Editing a minibinder against NusG

A tryptophan, with its broad indole ring, sits among leucines, methionines and charged residues on a largely helical surface of the target, the transcription termination/antitermination protein NusG from Alphaproteobacteria. The binder was a helical protein of 67 residues, and each variant was compared with the best design so far, called the baseline. All structures and effects described here were computed, not measured.

Target sequence: MMREGLVHELSEREERAWQKSRKVREMVCWLRDQAAAQDDEMFWYVVRTKKPNADSVADVVREQGITVYCPTEKVVKRLPRKRIKVAVESPLYSRYFFVRLVKFEAAWLGLMTFDGVDCLLGNGETPQPIPERFIAKIQSGCSGELVDKSKLFLAGDRAVVTLGPFASLEGIVSKDEGSGHEVDIEIDIFGRMTPCRIGIDHLTKLA

Starting binder: NIFAELIKSGDPERAGKAIVKLMLDEGKDKEIFREFFRELRKSGLSSRTIRKYSRAFVDALKEELEQ

Predicted starting complex, target first:
């Protein structure tokens, strides 16, 4: 078997390269374990991602056993080809999520070993912890209500009238927005759907 | 002291690669890591400069993983 002699020599060089690579992986794993470490005194930090994919990076970091908070909101998106509204979870901050770490350089470096992590935010050069109340404020501000961020009124959209004699009444947009200073809308007036035309400046979308 | 000499060179990328190489060659990787960062904290360098060394070290580790 002529391949065995060549394979044996390459196998020895490949073995040394594999052992070197294994040692590097062990060091990376050790650093990541330091980021997962638990202590009596732990702090929140902001992680910036290299791309606007904070939720994906946060999931990978969380799988390592690191305490992660990636705030999301429910967002209604329209699929342009189908004119269908779908509810999706979208990260509140496209490039940021939060981690709870011990205040230790190896833990900070452990975070930086993950693909997609750019840095931990800080006051200049050192990662800066953020107050617990900041996290709590974000959590309290994240309602379960769907938010429609499009500005275009389309048939089937829920809206509330903000000015005029119908202020506070809710309606359903009856036609897609055309050239667009007014919207055709059916408003619920004491249980009766009533067709109206209302200026777009006097309507606010509901999710 | 090799750690002090690497820091004196003023080249974070070179220092990071050298520390990773030393860790791979000697098999005392956690001890070498701790000693290098102890010297770095003692160095009198700014936090900004120390962070450049930290990033260079992580980049060198990740570069070795690609091999």
């Amino acid at each position: 078997m002529m391949r065995e002699g060549l394979v044996h020599e390459l196998s020895e060089r490949e073995e040394r390269a594999w052992q070197k690579s294994r040692k590097v992986r062990e060091m990376v794993c050790w650093l990541r374990d330091q980021a997962a470490a638990q202590d009596d005194e732990m702090f929140w930090y902001v992680v910036r991602t290299k791309k606007p994919n904070a939720d994906s990076v946060a999931d990978v970091v969380r799988e390592q056993g690191i305490t992660v908070y990636c705030p999301t909101e429910k967002v209604v998106k329209r699929l342009p080809r189908k004119r269908i509204k779908v509810a999706v979870e979208s990260p509140l901050y496209s490039r940021y999520f939060f981690v709870r770490l011990v205040k230790f350089e190896a833990a900070w470096l452990g975070l930086m070993t993950f693909d997609g992590v750019d840095c931990l935010l800080g006051n200049g050069e050192t990662p800066q912890p953020i107050p617990e109340r900041f996290i709590a404020k974000i959590q309290s501000g994240c309602s379960g209500e769907l938010v429609d961020k499009s500005k275009l009124f389309l048939a089937g959209d829920r809206a509330v009238v903000t000015l005029g004699p119908f202020a506070s009444l809710e309606g359903i947009v009856s036609k897609d927005e055309g050239s667009g200073h007014e919207v055709d809308i059916e408003i619920d007036i004491f249980g009766r759907m009533t067709p109206c035309r209302i200026g777009i400046d006097h309507l606010t979308k509901l999710a | 002291n090799i750690f002090a000499e690497l820091i004196k060179s003023g080249d974070p990328e070179r220092a990071g690669k050298a520390i990773v190489k030393l860790m791979l060659d000697e098999g005392k990787d956690k001890e070498i890591f701790r000693e290098f960062f102890r010297e770095l904290r003692k160095s009198g360098l700014s936090s900004r400069t120390i962070r450049k060394y930290s990033r260079a070290f992580v980049d060198a580790l990740k570069e070795e993983l690609e091999q």

1. L24I changed a leucine in helix 2 of the starting binder, which had no reliable placement on the target. The variant was predicted to leave the binder better able to bind, and it became the baseline. Ile24 lay against target Lys20 and Val24, with a backbone hydrogen bond to Lys23. Its branched shape may have suited this helical surface.

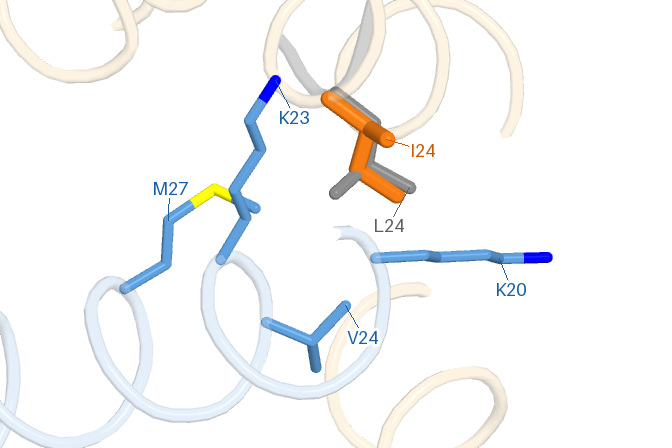
L24I, with the old side chain gray, the new one orange, and target Lys20, Lys23, Val24 and Met27 blue. Dashes in these pictures mark polar contacts in a single prediction; the text goes by what most predictions agree on, which may be fewer bonds.

2. Y53W enlarged a helix 4 tyrosine that had no consistent contact with the target. The modelled association seemed to deteriorate, and Tyr53 stayed. Trp53 made no lasting contact either, so the contacts did not explain the loss.

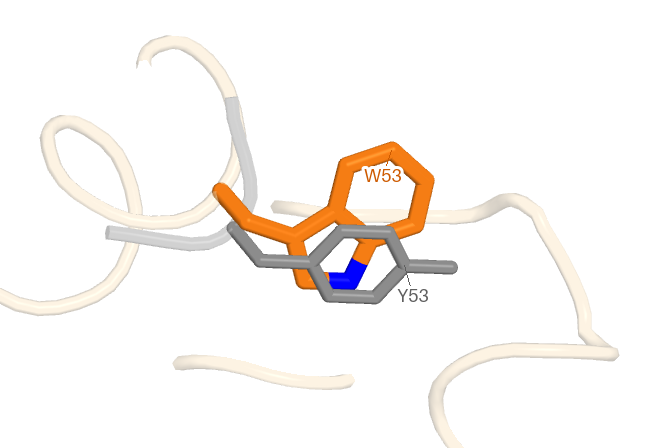
Y53W, with no target residue near enough to draw.

3. V58A shortened a helix 4 valine that rested on target Met112 and Thr113. The prediction, in short, was worse binding, and the edit was dropped. The binder lost its defined placement, perhaps because alanine was too small to cover this patch.

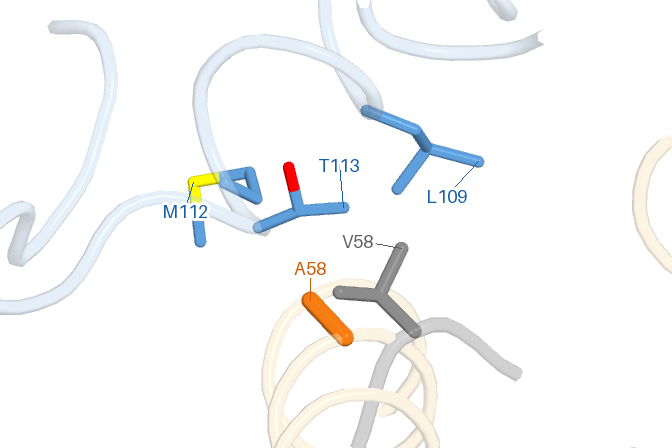
V58A beside target Leu109, Met112 and Thr113.

4. F57L replaced a helix 4 phenylalanine that grazed target Leu31. Against the baseline, the variant was predicted to bind worse, so Phe57 remained. No dependable arrangement of the complex emerged. The ring may have supported the binder's own fold as well as the interface.

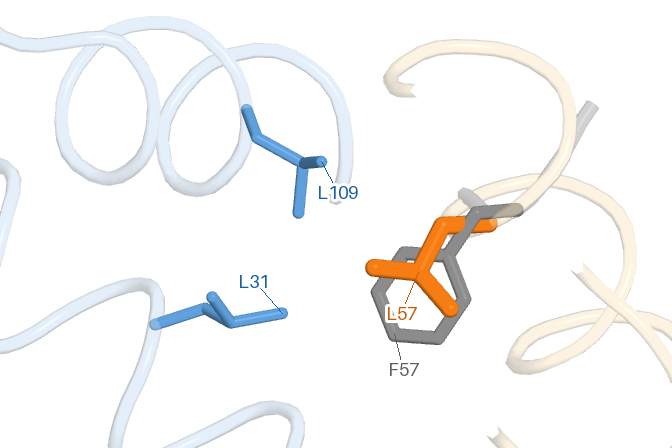
F57L near target Leu31 and Leu109.

5. R34K exchanged positive side chains in helix 3, where Arg34 brushed target Trp30. According to the model, this likely had no appreciable effect on binding, and the baseline stood. Lys34 brushed the same ring, suggesting that either residue could serve at this marginal contact.

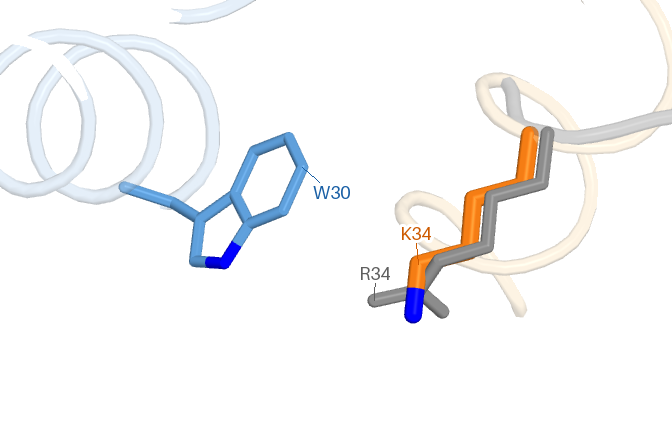
R34K next to target Trp30.

6. K30F put an aromatic ring in place of a helix 3 lysine lying against target Trp30. Predicted binding strength shrank, and Lys30 was retained. The variant could not be placed with confidence. Lysine can offer an indole both a flexible carbon chain and a positive charge, a combination phenylalanine perhaps could not replace.

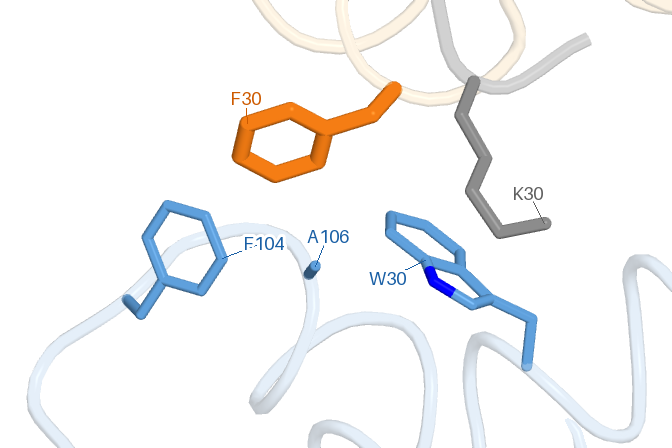
K30F with target Trp30, Phe104 and Ala106.

7. V58W returned to the binder's valine on target Met112 and Thr113. This variant was expected to be far less able to bind and was discarded. It had no settled position on the target. Since alanine also fared worse, the spot probably called for a side chain near valine's size.

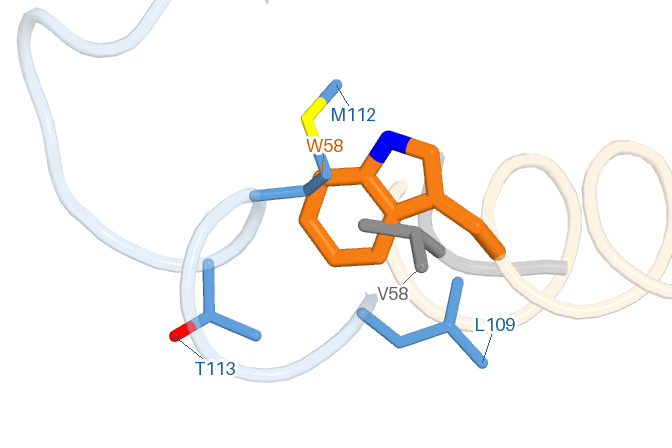
V58W beside target Leu109, Met112 and Thr113.

8. K30I gave the binder a branched, nonpolar residue where lysine met target Trp30. The computed association appeared to weaken, leaving the baseline unchanged. As with phenylalanine, the placement became uncertain, which suggested that hydrophobicity alone was not enough here.

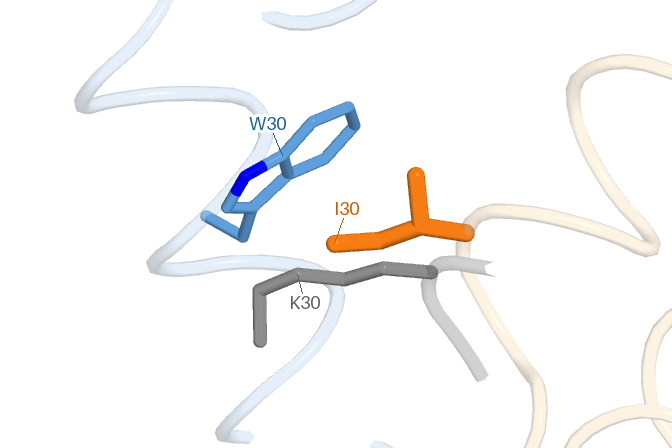
K30I next to target Trp30.

9. F37Q introduced a polar amide in helix 3, where phenylalanine lightly touched target Leu109. The forecast was better binding, and the edit was carried forward. Gln37 only skimmed target Glu105 and Leu109. Elsewhere, binder Phe57 settled onto target Met27, binder Asp29 neared the like-charged target Glu26, and binder Lys62 lost its salt bridge to target Asp115. These mixed changes gave no clear reason for the gain.

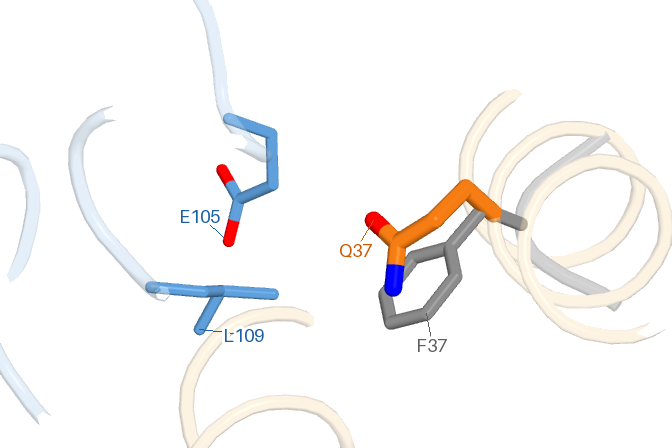
F37Q near target Glu105 and Leu109.

10. R51W replaced a helix 4 arginine that formed a salt bridge with target Glu105, leaned on Glu125 and hydrogen-bonded to its backbone. The variant bound better than the baseline in the model and took its place. Trp51 kept the hydrogen bond and nestled against target Glu105, Trp108, Leu109, Met112, Thr126 and Pro127. This broad packing probably outweighed losing both the salt bridge and binder Phe33's contacts with target Leu31 and Ala106.

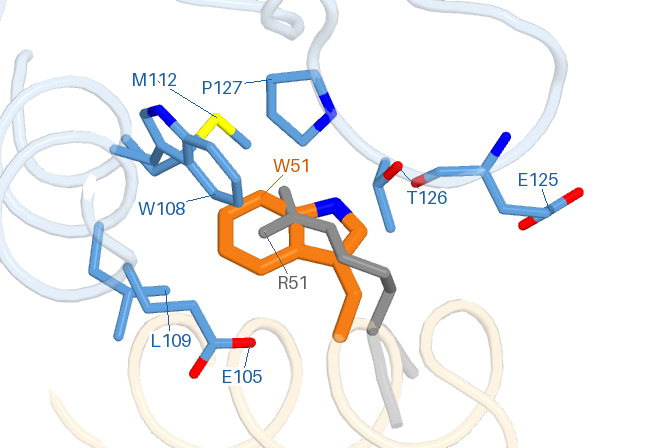
R51W among target Glu105, Trp108, Leu109, Met112, Glu125, Thr126 and Pro127.

11. W51L put leucine where that tryptophan spanned the target's Trp108 helix and Pro127 loop. The model indicated greatly diminished binding, so Trp51 stayed. Leu51 rested only on target Glu125. Binder Phe33 regained target Leu31 and Ala106, but binder Lys62 lost a hydrogen bond to the backbone of target Met112. Leucine was presumably too small to fill the space.

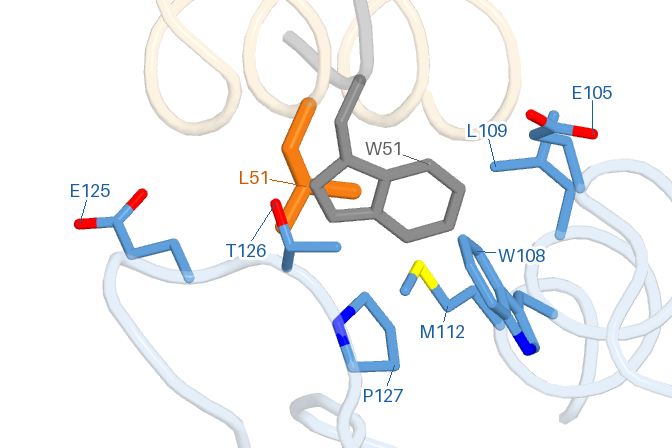
W51L among target Glu105, Trp108, Leu109, Met112, Glu125, Thr126 and Pro127.

12. S47K lengthened a helix 4 serine in slight contact with target Thr126. Computed binding strength grew, making this the baseline. Lys47 still only grazed Thr126, while binder Leu61 gained contact with target Val24. Binder Ile24 lost its backbone hydrogen bond to target Lys23, and binder Arg48 its salt bridge to target Glu125. A small shift in seating may have helped, but the local contact offered no explanation.

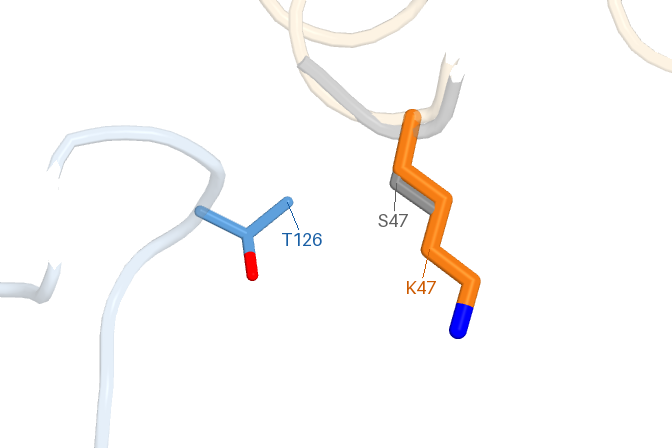
S47K beside target Thr126.

13. W51L was tried on this newer baseline, where Trp51 pressed against target Glu105, Trp108, Leu109, Thr126 and Pro127. It was predicted to leave the binder far less able to bind and was set aside. Leu51 reached Glu105, Trp108 and Thr126 but missed Leu109 and Pro127, again suggesting that the indole's breadth mattered.

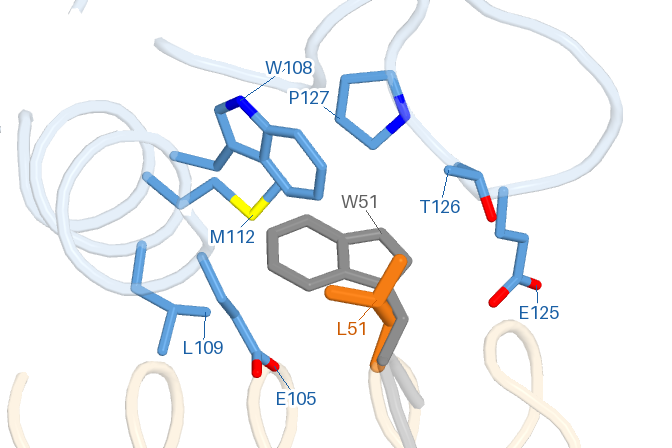
W51L with target Glu105, Trp108, Leu109, Met112, Glu125, Thr126 and Pro127.

14. D29S/Q37S placed two serines in helix 3. Asp29 had lain against target Met27, close to the negative Glu26, and Gln37 had skimmed target Glu105. The modelled association seemed to improve, and both edits were kept. Ser29 held on to Met27, whereas Ser37 had no regular target contact. Relief of charge repulsion was a plausible cause, but neither edit was tested alone.

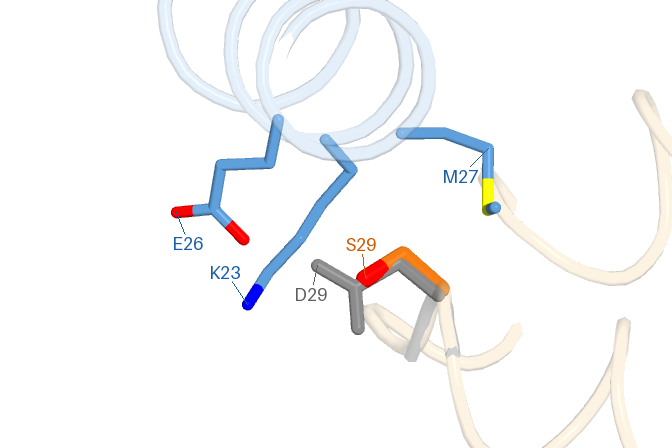
D29S near target Lys23, Glu26 and Met27.

15. K30D reversed the charge of the binder's lysine on target Trp30. The computed verdict was likely worse binding, and the edit was rejected. Asp30 made no persistent contact with the target. Taken with phenylalanine and isoleucine, this pointed to lysine's reach, its positive charge, or both.

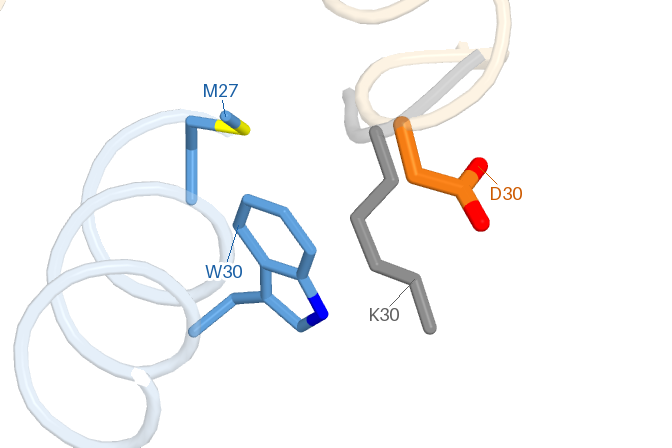
K30D near target Met27 and Trp30.

The best design was variant 14, which carried L24I/D29S/F37S/S47K/R51W relative to the start. It was predicted to bind far better than the starting binder, with a confidently modelled interface.

Final binder: NIFAELIKSGDPERAGKAIVKLMIDEGKSKEIFREFSRELRKSGLSKRTIWKYSRAFVDALKEELEQ

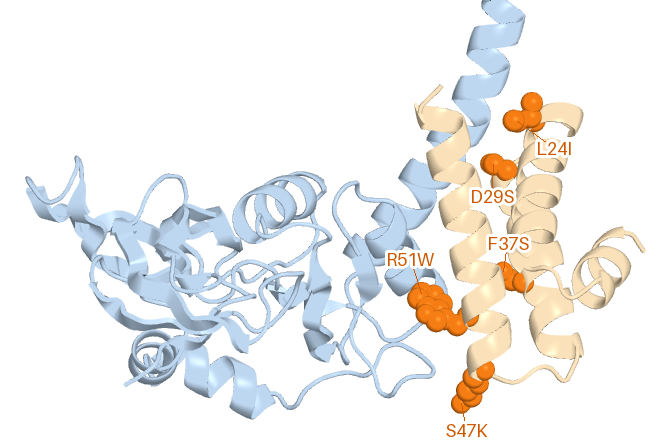
The final complex, with the target pale blue, the binder pale orange, and side chains that differ from the start as orange spheres.

Against this target, the predictions favored a largely nonpolar interface built around binder helix 4. They preferred tryptophan at position 51, between the target's Trp108 helix and Pro127 loop, and a medium-sized valine at 58, against target Leu109, Met112 and Thr113. Nearby, binder Ser54 hydrogen-bonded to target Glu105, and binder Lys62 to the backbone of target Met112 and Phe114, though neither position was varied.

Along the target helix bearing Val24, Met27 and Trp30, the favored binder residues were isoleucine at 24, phenylalanine at 57 and a long, positive lysine at 30, with Met23, Phe33, Leu61 and Leu65 adding nonpolar contact. Lysine at 47 and the paired serines at 29 and 37 were also preferred, for less certain reasons. The predictions argued against leucine at 51 or 57, alanine or tryptophan at 58, tryptophan at 53, nonpolar or acidic replacements at 30, and possibly a negative charge beside target Glu26.